Q: The target is glutathione-dependent peroxiredoxin from Alphaproteobacteria: MVEIIKAGDSLPDVAVKAIVKDEIKDIKLSLLFADHSLMHPKNKKIVLFSVPGAFTPTCSAKHLPGFLTYASAFKEKKIDDIVCLSVNDPFVMKAWCDANKAGNDIIFIADGNATLSKSIGLTFDGSMYSLGERSQRFAMVLDGLKVEKLFVEKPGVFDVSSAQKVLASLV

The starting binder is a nanobody, numbered sequentially along its chain: QLQLVESGGGLVQAGGSMRLSCAASGSISDYGMGWHRQAPGKQRELVAAIFGSITGYDDSVKGRFTISRDNTKNTVYLQMNSLKVEDTAVYYCARSSEDFGEPAYWGQGTQVTVSS

In silico complex, binder last:
């Protein structure tokens, strides 16, 4: 059993399928989470949230809309990008991004093989709902790959990982 | 707080049928619902789940048990057919809090005893 990631740990530098400005890209996390406009790339400050599935009710009605609503407030707190992670294929994630008109505000990571979610120990077994293995609901504040804050939901709850709760933690 | 009350349990002969009901004190329509069972000396296990029109079953009950719901009555049902002695357990109804996944609310359970 993989240990659950903690604040102070780093995400693994794996390649992911990401939707960036409406385009599906294959990119390493270290490159995605760094600002390459400088002579020496600088780590980005990232808020990442994870949902059990694109198009599922709480994800579509509450979790993602919260981060869209507060996107400007995160920028005022010096967050460089907001990232959504889900165990879904890149075609489903692209469609979900488009349906929410989120392409200019949020980067989506399609963790379709659950490789990233498994590596940080934050999955659940969705087999009874024909979902297969999925990521848990959580949020992180990252400096590059380094986890500065971690907000993992208790089973069946949507509370600590909301945009409002994460934003409040950034004072 | 949401209350879940199971009924319909009792004694039944192997090969028989039984229908369990779970009455909720509030809405269930947007939530995952499930039936769990706990046999003596065993861990509680999920045997059937429903979310919207999507249903799922543990392999040990597949083809014999059917979960259904009536959202107008805030009630979830478990139809149990071809009962086996191994199905003897306390059956618990459960609801998620905000999505599918682990239960947040539990009933007190109803005993099902299958005699040979």
């Amino acid at each position: 059993m993989v240990e659950i990631i903690k604040a102070g740990d780093s995400l693994p530098d794996v390649a992911v399928k990401a939707i960036v400005k409406d385009e599906i890209k294959d990119i390493k996390l270290s490159l995605l989470f760094a600002d390459h406009s400088l002579m020496h790339p600088k780590n980005k400050k990232i808020v990442l949230f994870s949902v059990p599935g694109a198009f599922t009710p709480t994800c579509s009605a509450k979790h993602l809309p919260g981060f869209l609503t507060y996107a400007s407030a995160f920028k005022e707190k010096k967050i460089d990008d907001i990232v959504c992670l889900s165990v879904n294929d890149p075609f489903v994630m692209k469609a979900w991004c488009d349906a929410n008109k989120a392409g200019n505000d949020i980067i989506f990571i399609a963790d379709g093989n659950a490789t990233l979610s498994k590596s940080i120990g934050l999955t659940f077994d969705g087999s009874m709902y024909s979902l297969g293995e999925r990521s848990q609901r959580f949020a992180m504040v990252l400096d590059g790959l380094k986890v500065e804050k971690l907000f993992v939901e208790k089973p069946g709850v949507f509370d600590v990982s909301s945009a409002q709760k994460v934003l409040a933690s950034l004072v | 707080q949401l209350q879940l009350v199971e009924s319909g349990g009792g004694l039944v002969q192997a090969g028989g049928s039984m229908r369990l009901s779970c009455a909720a004190s509030g809405s269930i329509s947007d939530y995952g619902m499930g039936w769990h069972r706990q046999a003596p000396g065993k861990q509680r296990e999920l045997v059937a789940a429903i979310f919207g029109s999507i249903t799922g079953y543990d392999d040990s009950v597949k083809g014999r048990f059917t979960i259904s719901r009536d959202n107008t009555k805030n009630t979830v049902y478990l139809q149990m057919n071809s009962l086996k002695v191994e199905d003897t357990a306390v059956y618990y109804c459960a609801r998620s809090s905000e999505d599918f996944g682990e239960p947040a609310y539990w009933g007190q359970g109803t005993q099902v005893t299958v005699s040979s």

A: All structures and effects here come from comparing computed models, not from measurement.

Q: What happens when the binder takes Ser96 to Thr and Glu102 to Pro in CDR3?

A: Predicted affinity is about unchanged, so the starting design remains the incumbent. Neither version is placed reliably on the target, leaving no contacts to compare.

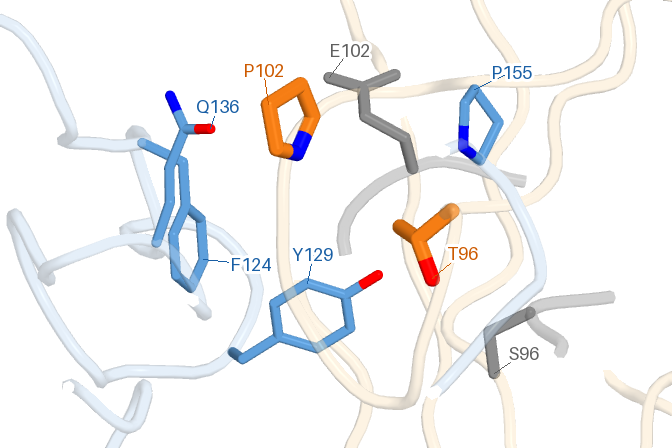
Ser96 to Thr and Glu102 to Pro, with old side chains gray, new ones orange and target residues, including Tyr129 and Pro155, blue. Here and below, any dashes link polar atoms that lie close in one sampled model; some don't hold up in repeat predictions, and the text doesn't count them.

Q: And Ile54 to Ala with Tyr57 to His, in CDR2?

A: The calculation disfavors the pair. Both side chains shrink, but with the binder's position uncertain, the loss has no visible cause.

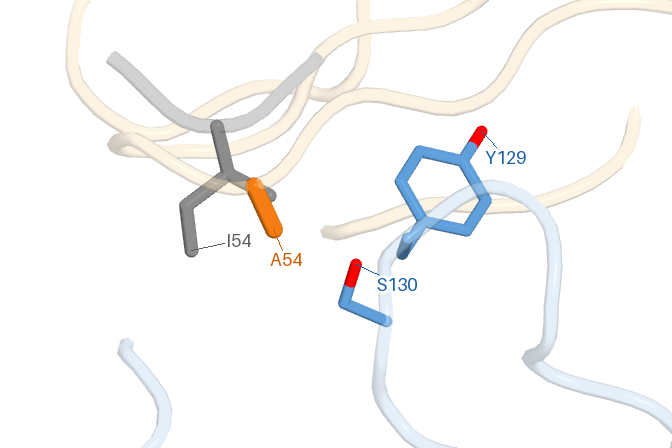
Ile54 to Ala, with target Tyr129 and Ser130.

Q: What about Ser96 to Leu with Ser97 to Thr?

A: Predicted affinity decreases. CDR3 gains bulk, yet the binder still has no dependable placement.

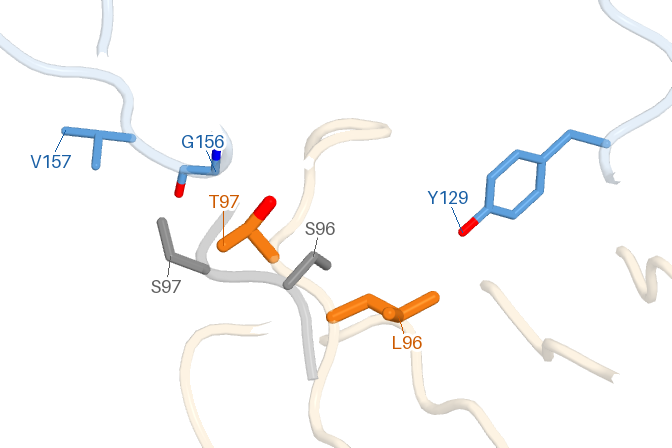
Ser96 to Leu and Ser97 to Thr, with target Tyr129, Gly156 and Val157.

Q: How does Phe100 to Leu fare in that loop?

A: It is a predicted loss, so Phe100 stays. An aromatic ring gives way to a smaller aliphatic group, with no trustworthy contacts to explain the result.

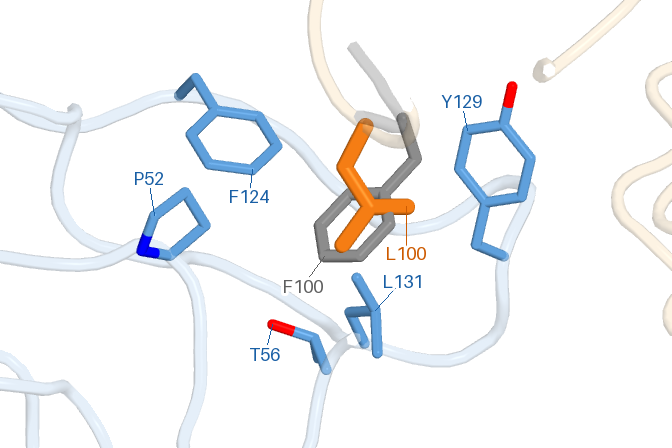
Phe100 to Leu, with target Pro52, Phe124, Tyr129 and Leu131.

Q: And Met33 to Phe in CDR1 with Gly101 to Arg in CDR3?

A: The prediction hardly moves, and the incumbent stands. Adding a ring and a positive charge leaves the binding mode unresolved.

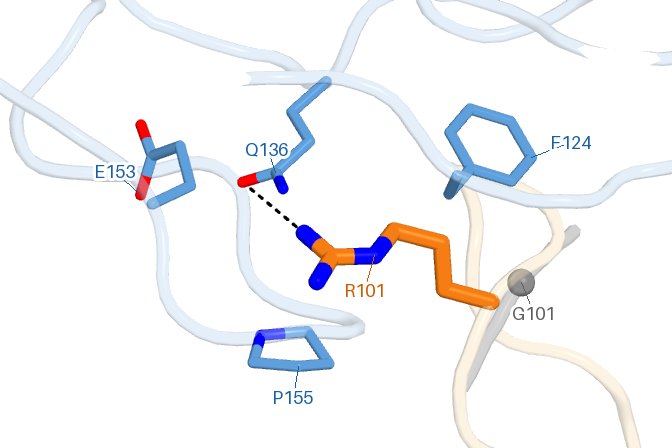
Gly101 to Arg, with target Phe124, Gln136, Glu153 and Pro155.

Q: What of Asp58 to Phe in CDR2 with Ser97 to Trp in CDR3?

A: This step is disfavored by the calculation. The large aromatic groups add hydrophobic surface without producing a convincing complex.

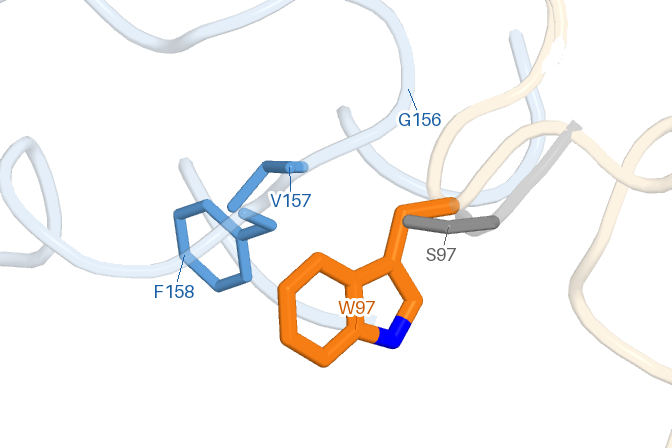
Ser97 to Trp, with target Gly156, Val157 and Phe158.

Q: And Phe51 to Leu in CDR2 with Glu98 to Arg in CDR3?

A: Predicted affinity decreases, and neither is kept. The model is too uncertain to separate the lost ring from the reversed charge.

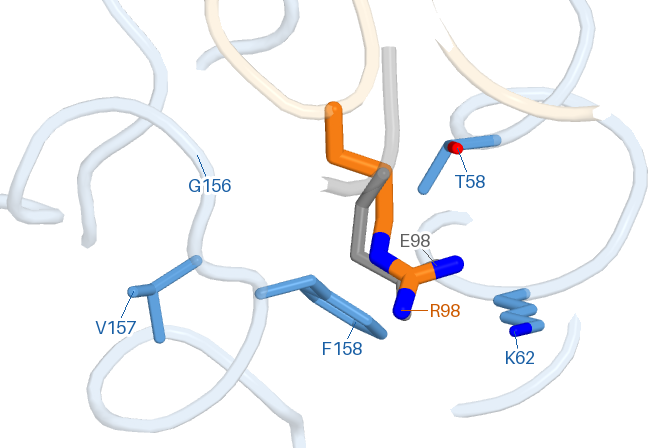
Glu98 to Arg, with target Thr58, Lys62 and Phe158.

Q: What about Phe51 to Leu with Gly56 to His, both in CDR2?

A: This is a predicted gain and becomes the incumbent. The binder now has a credible placement, with its Leu51 against target Tyr129 and its His56 against target Met128. Leucine suits an aromatic neighbor, and histidine offers packing surface that glycine lacks, though this step cannot divide the credit.

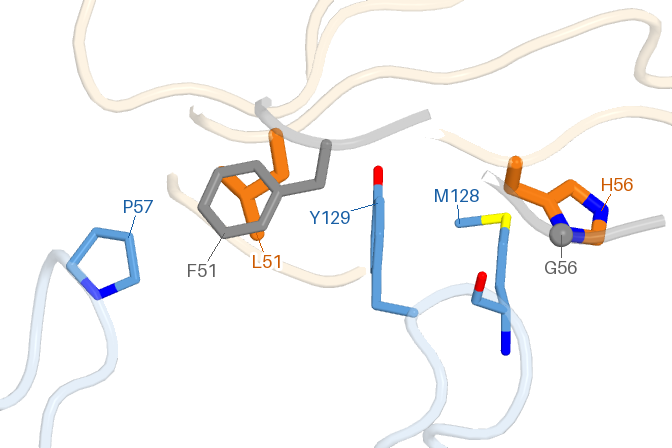
Phe51 to Leu and Gly56 to His, with target Pro57, Met128 and Tyr129.

Q: What do His56 to Ala and Phe100 to Met do?

A: Predicted affinity decreases sharply. In the incumbent, His56 meets target Met128, while binder Phe100 nestles among target Pro52, Thr56, Tyr129 and Leu131 and shares a backbone hydrogen bond with target Gly156. The variant cannot be placed reliably, and either substitution could be responsible.

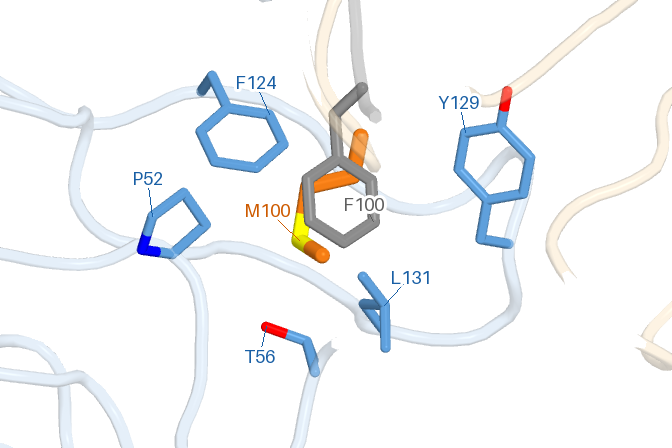
Phe100 to Met, with target Pro52, Thr56, Tyr129 and Leu131.

Q: And His56 to Ile alone?

A: It brings a large predicted loss. Replacing the ring that lies against target Met128 is enough to unsettle the modelled complex, suggesting that histidine's flat shape or polarity matters more than hydrophobicity.

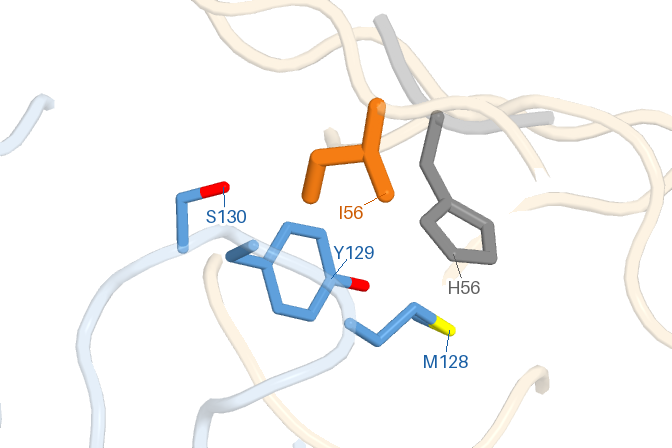
His56 to Ile, with target Met128, Tyr129 and Ser130.

Q: How about Ser97 to Lys with Glu102 to Pro?

A: The calculation favors them, and both carry forward. Binder Pro102 rests against target Pro155, which the glutamate only grazes. Binder Lys97 merely brushes target Gly156 and Val157, and the hydrogen bonds from binder Ser97 and Phe100 to the Gly156 backbone disappear. Packing between the proline rings may outweigh that cost, but neither substitution is isolated.

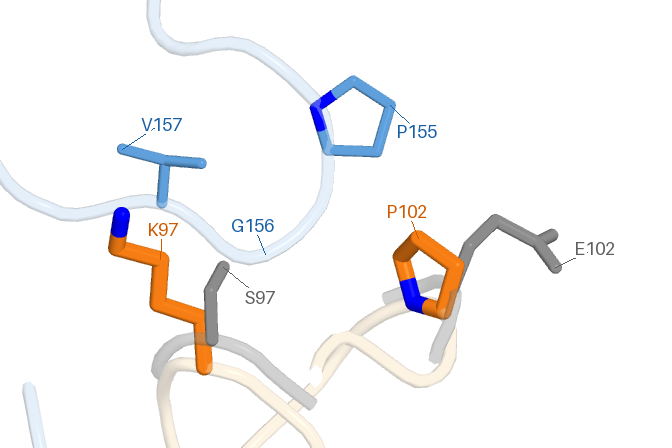
Ser97 to Lys and Glu102 to Pro, with target Pro155, Gly156 and Val157.

Q: What does Phe100 to Asp do?

A: It is strongly disfavored by the calculation, and the placement becomes uncertain. A carboxylate is probably costly to bury in the largely nonpolar pocket that target Pro52, Thr56, Tyr129 and Leu131 form around the phenylalanine.

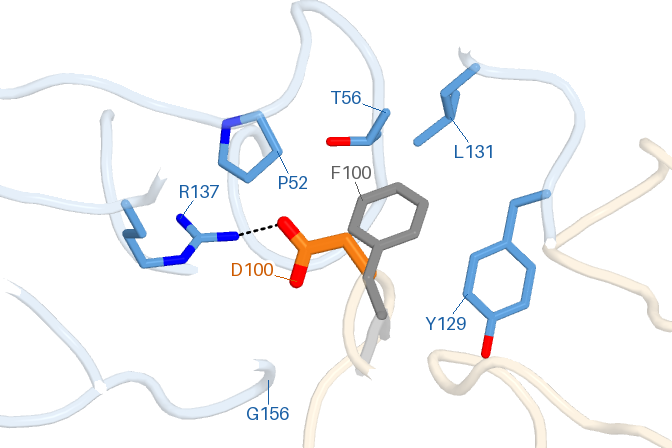
Phe100 to Asp, with target Pro52, Tyr129, Leu131 and Arg137.

Q: And Phe100 to Leu on this incumbent?

A: Predicted affinity increases, and Leu100 is kept. It retains contact with target Pro52, Tyr129 and Leu131 while trading polar Thr56 for nonpolar Phe124. The same substitution is disfavored in the starting design, so its benefit seems to depend on the intervening substitutions, perhaps because they position the loop.

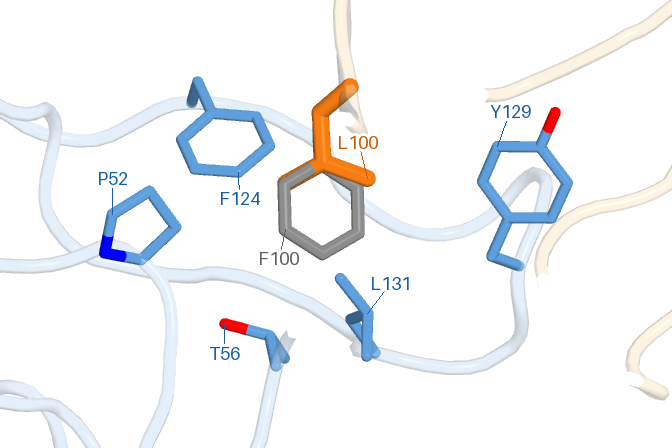
Phe100 to Leu, with target Pro52, Thr56, Phe124, Tyr129 and Leu131.

Q: What about Gly32 to Lys in CDR1 with Leu100 to Ile?

A: The predicted loss is large, and no reliable arrangement remains. Binder Gly32 lies just within reach of target Tyr129, where lysine may not fit, and isoleucine branches earlier than leucine, which may suit the target pocket less. Either could contribute.

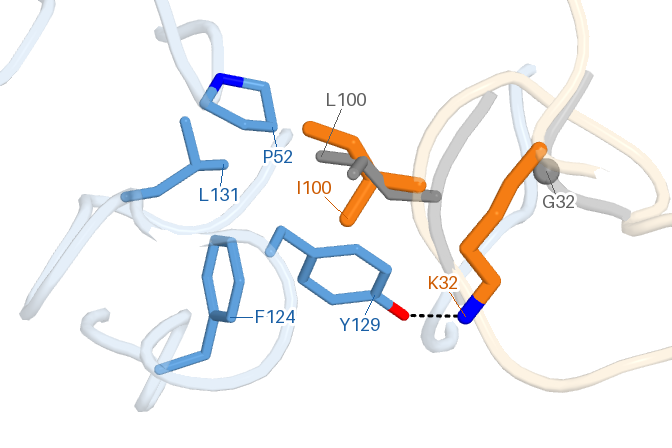
Gly32 to Lys and Leu100 to Ile, with target Pro52, Phe124, Tyr129 and Leu131.

Q: And Asp99 to Ser with Leu100 to Val, in CDR3?

A: Predicted affinity decreases steeply. Binder Ser99 still hydrogen bonds to target Thr58 but loses the aspartate's packing there and the bond from its own backbone. Valine keeps the pocket contacts and adds target Thr56. Elsewhere, binder Ala49 and Ile54 leave target Tyr129, and new contacts with target Ser127, Met128 and Tyr129 apparently fail to compensate.

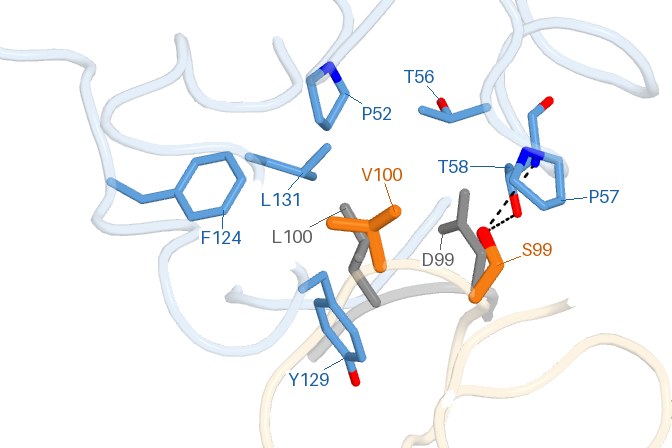
Asp99 to Ser and Leu100 to Val, with target Pro57, Thr58, Phe124 and Tyr129.

Q: How does Gly32 to Ala fare?

A: It gives a predicted loss. Like glycine, alanine only skims target Tyr129, and binder His56 even gains a hydrogen bond to the backbone of target Met128. The contacts do not explain this outcome.

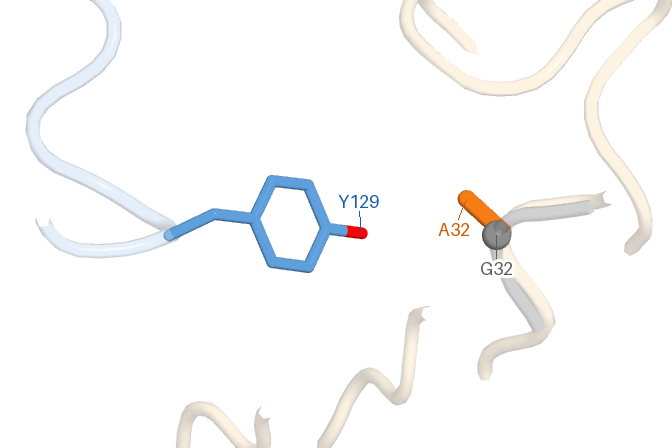
Gly32 to Ala, with target Tyr129.

Q: And Leu51 to Ile?

A: The calculation strongly disfavors it. Isoleucine keeps target Tyr129 and reaches target Pro57, but binder Asp30 loses Pro57, and binder Ala49 and Ile54 lose Tyr129. Binder Leu46 and Ala49 now meet target Met128, and binder His56 bonds to the backbone of target Ser127. Moving the branch point seems to shift the interface at the expense of packing around the tyrosine.

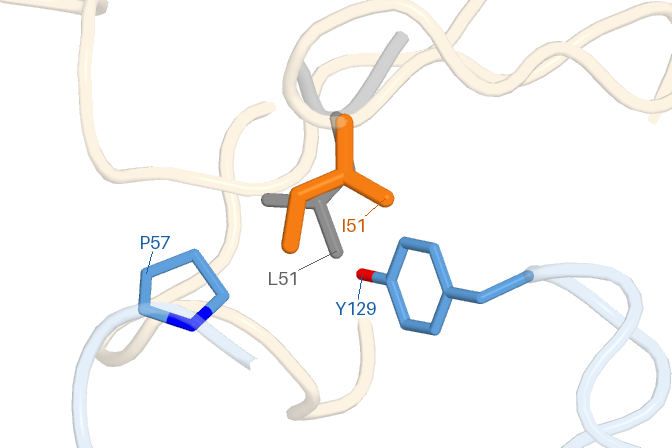
Leu51 to Ile, with target Pro57 and Tyr129.

Q: What about His56 to Gly with Lys97 to Glu?

A: A large predicted loss follows, with no dependable placement. Glycine removes the ring from target Met128, while glutamate reverses a charge lightly touching target Gly156. The result fits the other His56 replacements, although the charge may also matter.

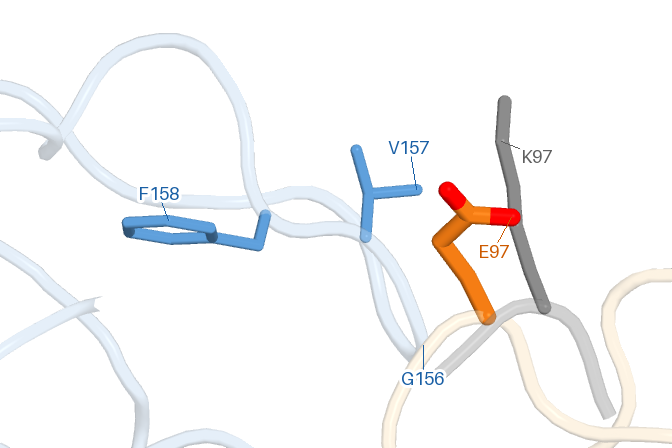
Lys97 to Glu, with target Gly156, Val157 and Phe158.

Q: Which design is best overall?

A: The incumbent carrying Phe51 to Leu, Gly56 to His, Ser97 to Lys, Phe100 to Leu and Glu102 to Pro. It shows a large predicted gain over the start, with moderate confidence in its interface. Its sequence is: QLQLVESGGGLVQAGGSMRLSCAASGSISDYGMGWHRQAPGKQRELVAAILGSITHYDDSVKGRFTISRDNTKNTVYLQMNSLKVEDTAVYYCARSKEDLGPPAYWGQGTQVTVSS

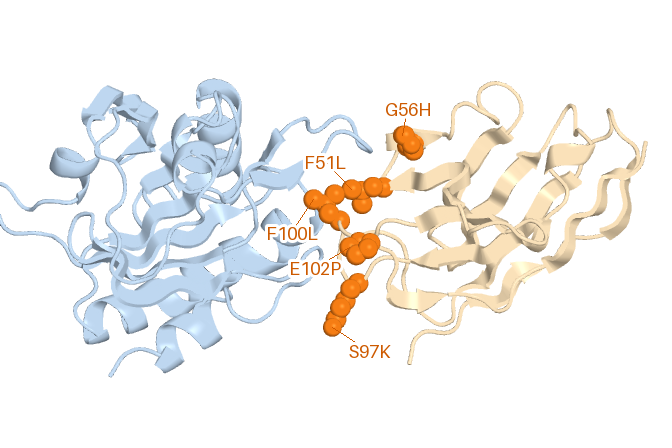
The final complex, with the target pale blue, the binder pale orange and side chains differing from the start as orange spheres.

Q: What does this target want from a binder?

A: The predictions favor nonpolar packing around target Tyr129 from binder Ala49, Leu51 and Ile54, with binder His56 against target Met128. In CDR3, they favor Leu100 among target Pro52, Phe124, Tyr129 and Leu131, and Pro102, introduced alongside Lys97, against target Pro155.

Acidic binder residues complete the modelled interface. Asp30 and Asp99 lie against target Pro57, while Glu98 and Asp99 hydrogen bond to target Thr58. Glu98 also forms a salt bridge with target Lys62 and lies along target Gly156, Val157 and Phe158.

In this setting, the predictions argue against replacing binder His56, enlarging Gly32, or putting aspartate at position 100 or isoleucine at 51. Isoleucine, valine and methionine at 100 are also suspect, though each appears only with another substitution. Side-chain shape seems to matter alongside hydrophobicity, and a substitution's predicted value can reverse as the rest of the binder changes.